User: The target is a bacterial DUF7736 domain-containing protein.

Target sequence: MTKNEGAIISAYTGKLIGNFDDFHAYAEKKIGRPILTFEFSREKIWKELKEKTESDFLKVVRNLQ

Starting minibinder: SMTIQEILDEIQKTIKRIMAVMKSIKAKAKSGEKKYSKKQIAEAKEAAKQIGILLMAKRVAKEEGDKKQLEIVLGKLQQQLQILINLNN

Backbone model:
Amino acid sequence: MTKNEGAIISAYTGKLIGNFDDFHAYAEKKIGRPILTFEFSREKIWKELKEKTESDFLKVVRNLQ
Amino acid sequence: SMTIQEILDEIQKTIKRIMAVMKSIKAKAKSGEKKYSKKQIAEAKEAAKQIGILLMAKRVAKEEGDKKQLEIVLGKLQQQLQILINLNN
């Protein structure tokens, strides 16, 4: 599993796979702004992350099949 | 022993305390009331990273109903809180 795939899965599912820094950078890129640590305790950021990373996640899942 | 809901309540209280202490650290640094060394800044950044990891772990453990993992998250959050309290002093 690549760093990019780990970050995508982590952002979409909310289960950290790989290192947090790679996930955090990917998440900020997809959201388009800095994300404060405490936002990860709130469902609002996870709903937005799921929506904005779904396309990337589906590509990852297809490559595993 | 604590119930899952009691552990979750304690986690939320701990998160609120962490937020308050981090706000105080940031205010003291901005105002110049306290000058933080590069080492202290690195410690604060590492604590913030660990808190982010723990918040993700908390969400997974809550969804799975994993009481033991929630207890571990609480204890580790309390350790990060103590680190931040020491930086705020």

All structures and binding outcomes here are computed predictions, untested by experiment.

Does M22L reduce the binder's affinity for the target?

Expert: No, predicted affinity stays about the same, and the start remains the running best. M22, on the binder's first helix, rests against target F38, while leucine makes no lasting contact, apparently at little cost.

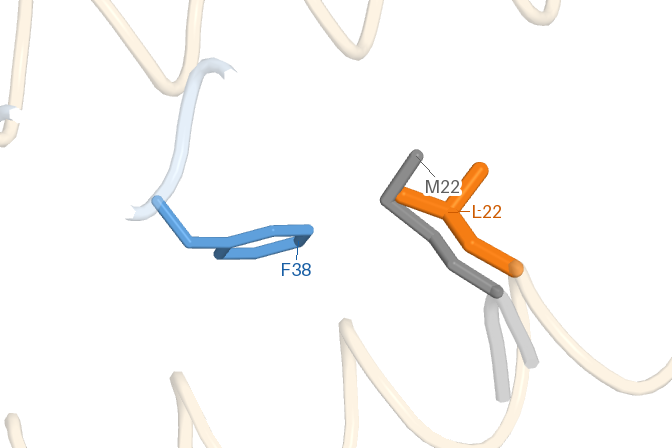
M22L near target F38, with the old side chain gray, the new one orange and the target blue. Throughout, dashed lines are the polar contacts of just the one model drawn; the text follows the consensus of the predictions, so the two can differ.

User: How does A48Y look for binding?

Expert: Unremarkable, with predicted binding essentially unchanged, so it is not kept. At this position on the binder's second helix, alanine and tyrosine both just graze target T37. Binder L55 gains contact with target F40.

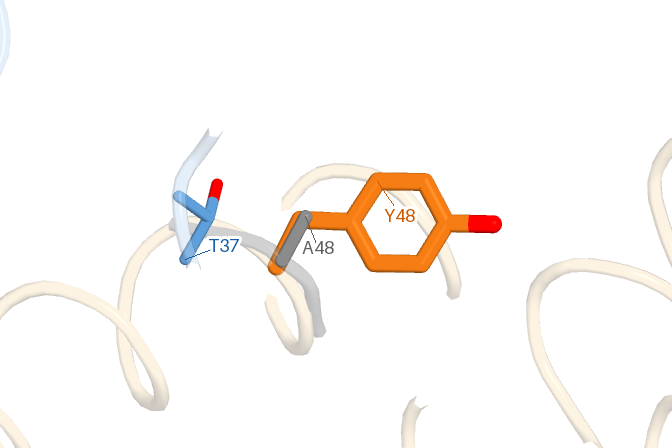
A48Y beside target T37.

User: With M22Y, does the binder hold onto the target any differently?

Expert: Yes, it is predicted to hold on better and becomes the running best. Tyrosine has no steady contact with the target, so the benefit may be indirect. Binder A48 gains a backbone hydrogen bond to target T37, and binder L55 meets target F40. Meanwhile, binder I15 leaves target F38, and binder I51 and L55 leave T37.

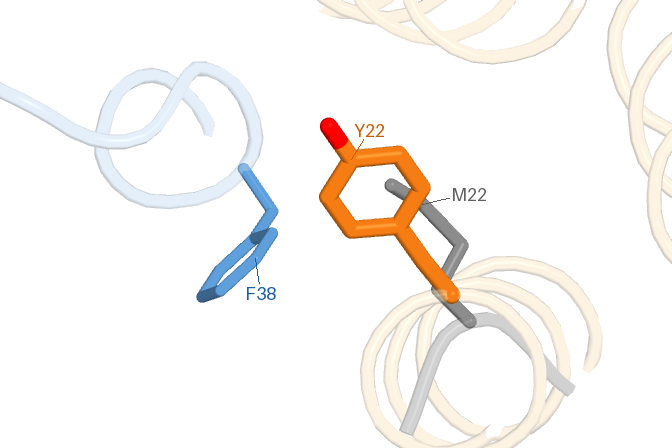
M22Y near target F38.

User: Does L55K reduce affinity?

Expert: Yes, predicted affinity falls sharply. Binder L55 nestles against target F38, F40 and S41, and with lysine no reliable bound arrangement emerges. A charge probably suits this aromatic patch poorly.

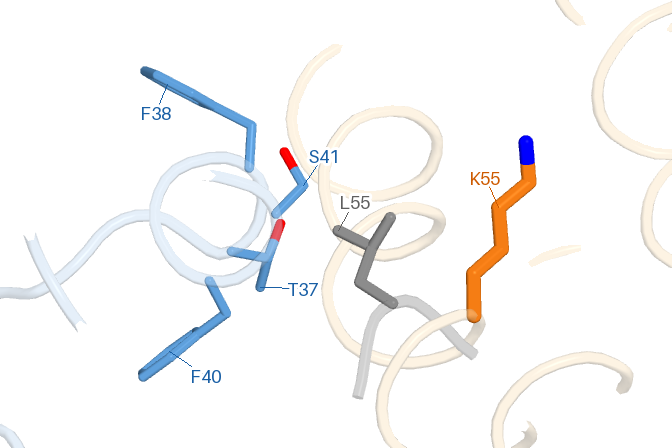
L55K with target T37, F38, F40 and S41.

User: How does M19V/K23F look?

Expert: Very poor; predicted binding deteriorates greatly. Binder M19 leans on target F38, which binder K23 only brushes. The variant cannot be placed confidently, and neither edit can be blamed alone.

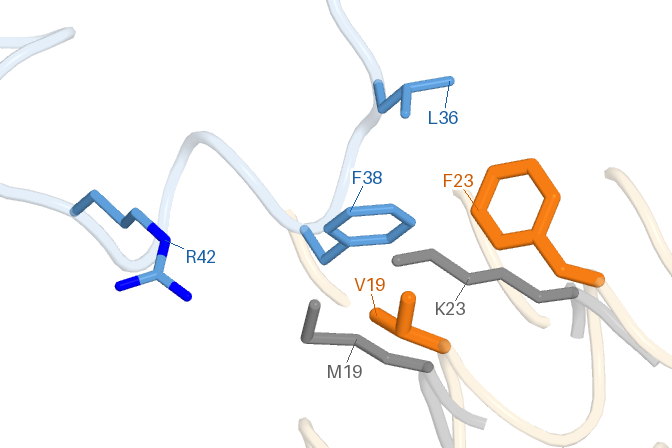
M19V/K23F laid onto the earlier pose, with target L36, F38 and R42.

User: If we swap in M19Y/L55F, does the hold change?

Expert: Yes, the modelled hold is much weaker. Binder Y19 still meets target F38, but binder F55 keeps only target F40 and S41. The hydrogen bond to target T37 goes, although binder M56 reaches target G14. Two added rings may crowd the site.

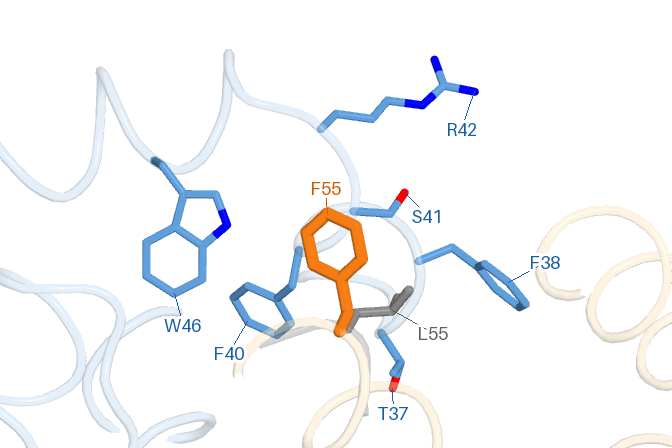
L55F amid target T37, F38, F40, S41, R42 and W46.

User: Does G52M/L55K lower affinity?

Expert: Yes, computed affinity drops steeply, and the binder sits differently. Binder G52 lies lightly against target F20 and T37, whereas methionine meets target K15 and I17. Binder K55 finds no stable partner. L55K is already harmful alone, so the share due to G52M is unclear.

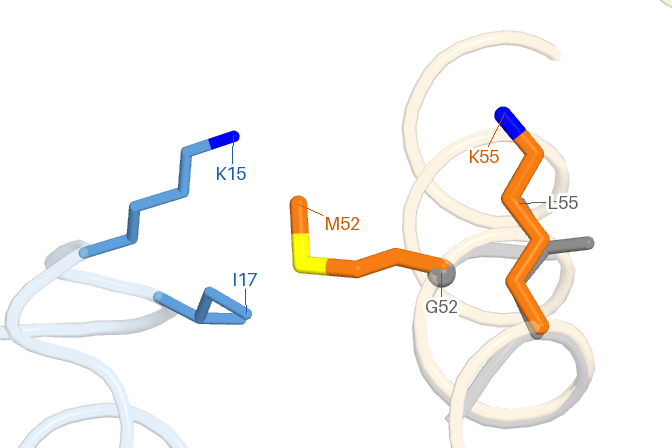
G52M/L55K near target K15 and I17, with the old binder laid onto the new pose.

User: How does M19I/M56W look for binding?

Expert: Poor; predicted binding is far worse, with no dependable placement. Binder M19 normally touches target F38, and binder M56 fits among target L16, F20, F23 and W46. Tryptophan may be too bulky for that hydrophobic pocket, though its effect is not isolated.

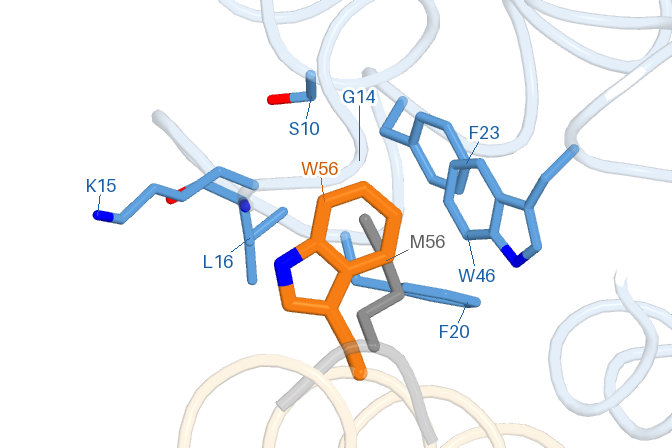
M56W among target residues including L16, F20, F23 and W46.

User: Does the R59V variant hold on any differently?

Expert: Yes, it is predicted to lose much of its hold. Binder R59 forms a salt bridge with target E43 and lies against target W46. Valine touches target S41 and W46, but the bridge and the hydrogen bond to target T37 disappear. Length, positive charge or both seem to matter.

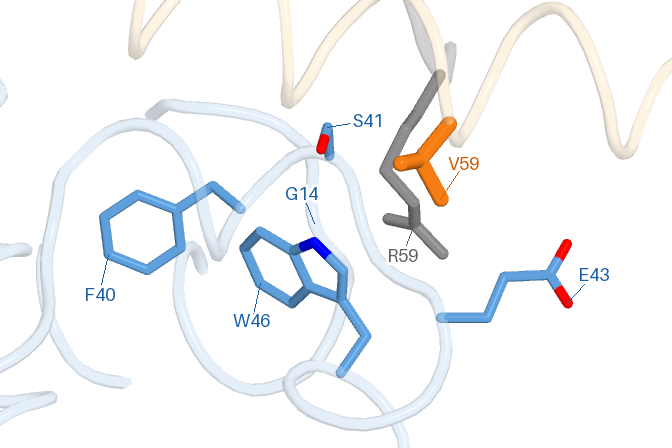
R59V with target G14, F40, S41, E43 and W46.

User: Does G52N reduce affinity?

Expert: Yes, expected affinity is greatly reduced. Binder G52 skims target F20 and T37, and asparagine leaves no convincing complex. Having no side chain may let glycine bring the helix close.

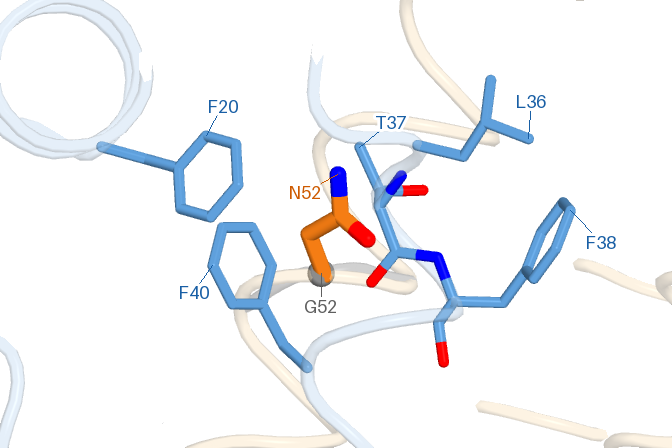
G52N laid onto the earlier pose, with target F20, L36, T37, F38 and F40.

User: How does K49A look?

Expert: Poor; modelled binding deteriorates severely. Binder K49 lies along target F20 and D21 and forms a salt bridge with D21. With alanine the placement is uncertain, plausibly because both the long hydrocarbon stem and the charged tip are gone.

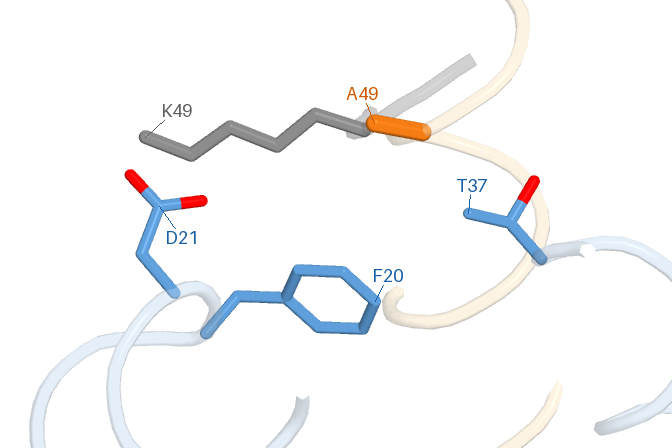
K49A laid onto the earlier pose, with target F20, D21 and T37.

User: If we swap in A48H, is the hold different?

Expert: Yes, the predicted hold is far weaker. Binder A48 hydrogen-bonds to target T37 through its backbone. Histidine instead makes its own hydrogen bond and presses against T37, while binder M56 gains target G14. These contacts do not explain the loss.

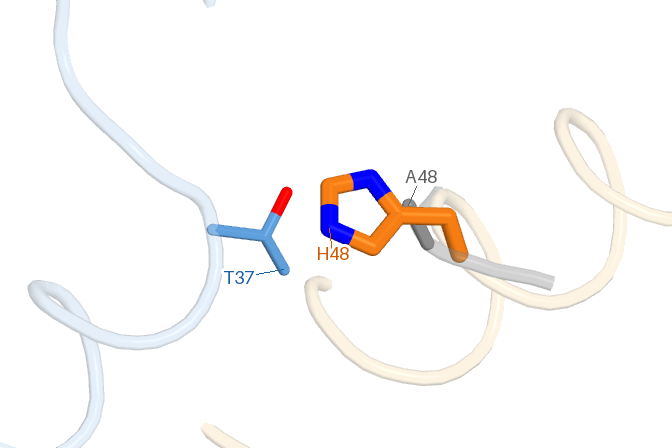
A48H beside target T37.

User: Does M19F/L55N cost affinity?

Expert: Yes, a great deal in the prediction, and no trustworthy pose remains. Binder M19 and L55 both cover target F38. Polar asparagine may suit that surface badly, but the added ring could also contribute.

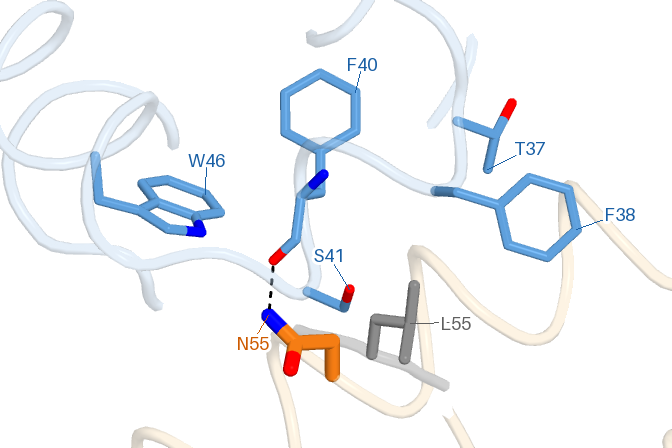
L55N with target T37, F38, F40, S41 and W46.

User: How does I15V/G52M look for binding?

Expert: Poor; predicted binding declines. Valine loses binder I15's faint touch on target S41. Methionine reaches target F20, T37, F38 and F40, but the T37 hydrogen bond goes, as does the packing of binder K49 against target D21 and binder L55 against F38. The added bulk may displace its neighbours.

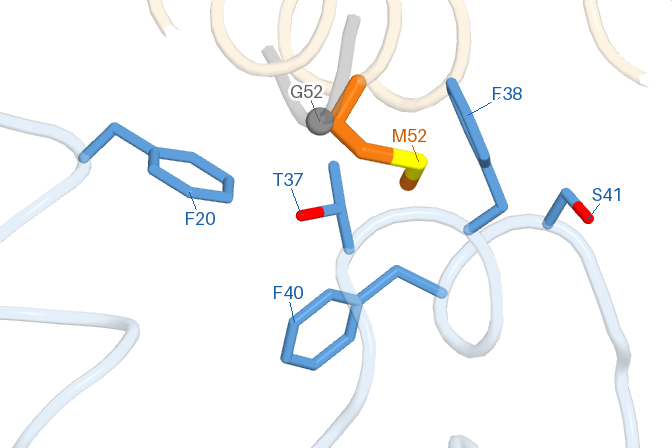
G52M with target F20, T37, F38, F40 and S41.

User: With R59K, does the binder hold on differently?

Expert: Yes, it is predicted to hold on better, making M22Y/R59K the running best. Lysine gives up the salt bridge to target E43, keeps target W46 and, along with binder M56, gains target G14. The bridge therefore seems dispensable when a long, positive side chain fits well here.

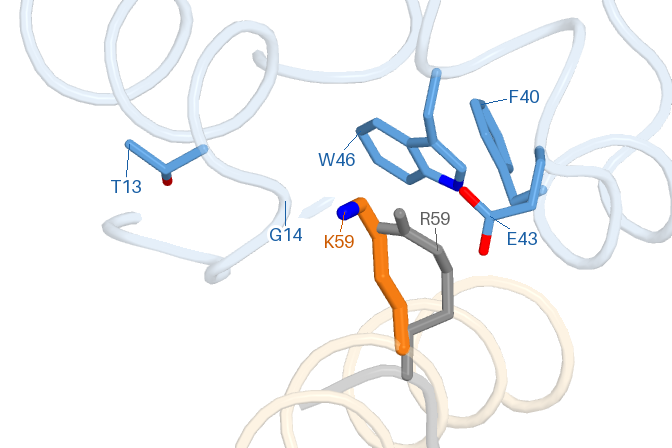
R59K with target T13, G14, F40, E43 and W46.

User: Does L55G/M56H reduce affinity?

Expert: Yes, predicted affinity plunges, and the binder has no clear placement. Binder L55 covers target F38, F40 and S41, while binder M56 fills the neighbouring pocket. Glycine may loosen the helix and histidine may be too polar, but their effects cannot be separated.

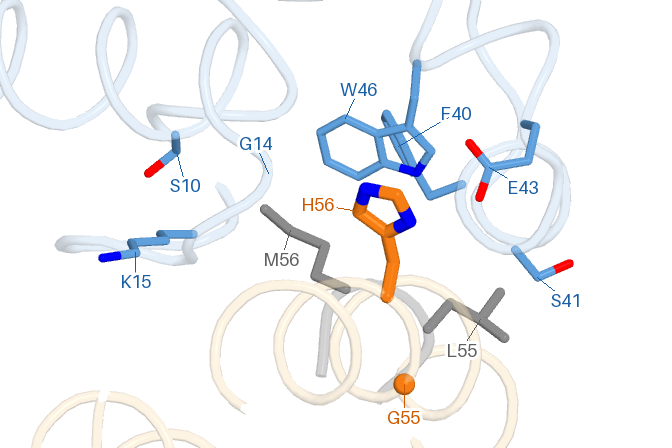
L55G/M56H with target residues including G14, F40, S41 and W46.

User: How does K16D/L55A look?

Expert: Promising: predicted binding improves greatly, and both edits join the running best. Binder K16 has no steady partner, whereas aspartate forms a salt bridge with target R42. Alanine releases target F38 but keeps F40 and S41. Binder Q12 now hydrogen-bonds to S41 and touches R42, and binder I15 regains F38. Charge pairing and reduced bulk may together draw the first helix in.

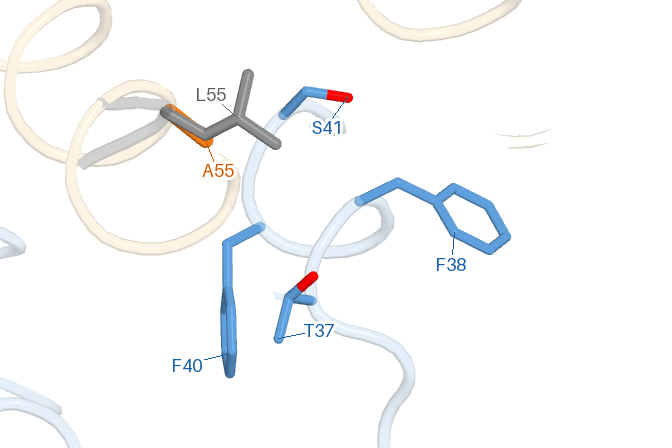
L55A with target T37, F38, F40 and S41.

User: If we swap in A48N/I53Y, does the hold change?

Expert: Yes, the computed hold weakens greatly. Asparagine keeps the backbone hydrogen bond to target T37 and adds its own, and binder K59 pairs with target E43. However, binder I53 spans target L16 and F20 while tyrosine keeps only L16, and binder Q12 leaves target R42. Lost packing may outweigh the polar gains.

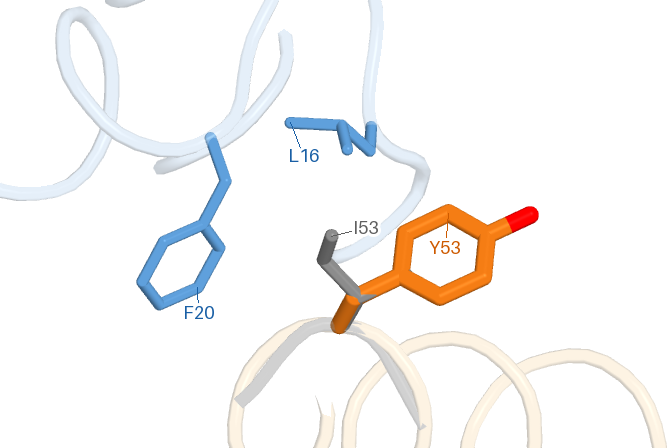
I53Y beside target L16 and F20.

User: Does I18G/M19E reduce affinity?

Expert: No, it raises predicted affinity and becomes the running best. Binder I18 has no lasting contact, and glycine only grazes target F38. Glutamate preserves methionine's packing against F38 and adds a salt bridge to target R42. Binder A48 also meets F38, while binder Q12 slips off R42. The new bridge plausibly helps, though neither edit is tested alone.

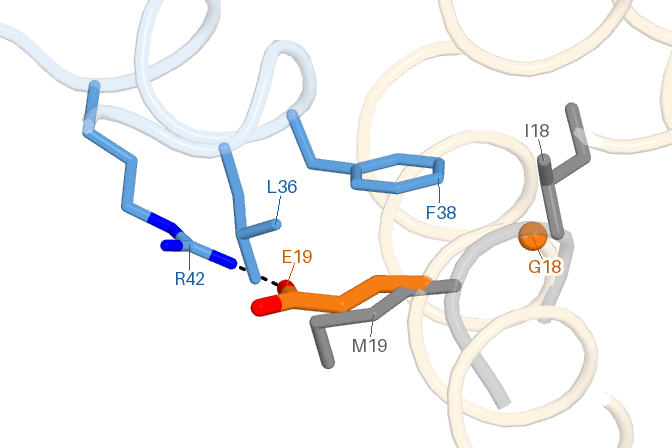
I18G/M19E with target L36, F38 and R42.

User: Which design ranks highest overall, and what does this target want?

Expert: The best carries K16D/I18G/M19E/M22Y/L55A/R59K. Its interface is confidently modelled, and it is predicted to bind far better than the start.

Final sequence: SMTIQEILDEIQKTIDRGEAVYKSIKAKAKSGEKKYSKKQIAEAKEAAKQIGILAMAKKVAKEEGDKKQLEIVLGKLQQQLQILINLNN

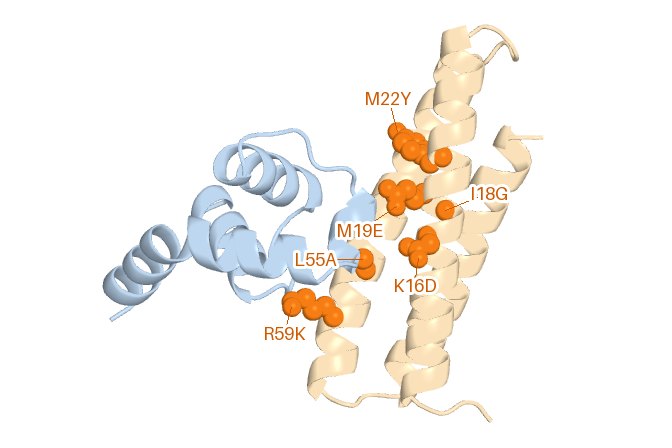
The final complex, with the target pale blue, the binder pale orange and side chains that differ from the start as orange spheres.

On the binder's first helix, the predictions favor acidic D16 and E19 facing target R42, and Q12 hydrogen-bonding to target S41. Target F38 is surrounded by binder I15, E19 and Y22, which does reach it in this design, along with A48 and I51 from the second helix.

Along that second helix, they favor hydrophobic I53 and M56 against target L16 and F20, with M56 extending to target F23 and W46, and binder V60 against target K15. Lysine suits binder position 49, beside target F20 and D21, and position 59, beside target G14 and W46. Small residues suit the middle: binder A48 with its backbone bonded to target T37, G52, and A55, which is tested only alongside K16D.

The predictions disfavor enlarging binder G52, putting lysine at 55 or histidine at 48, and placing short, uncharged side chains at 49 or 59. Rings at 53, 55 or 56 also fare badly, though that evidence comes only from paired edits.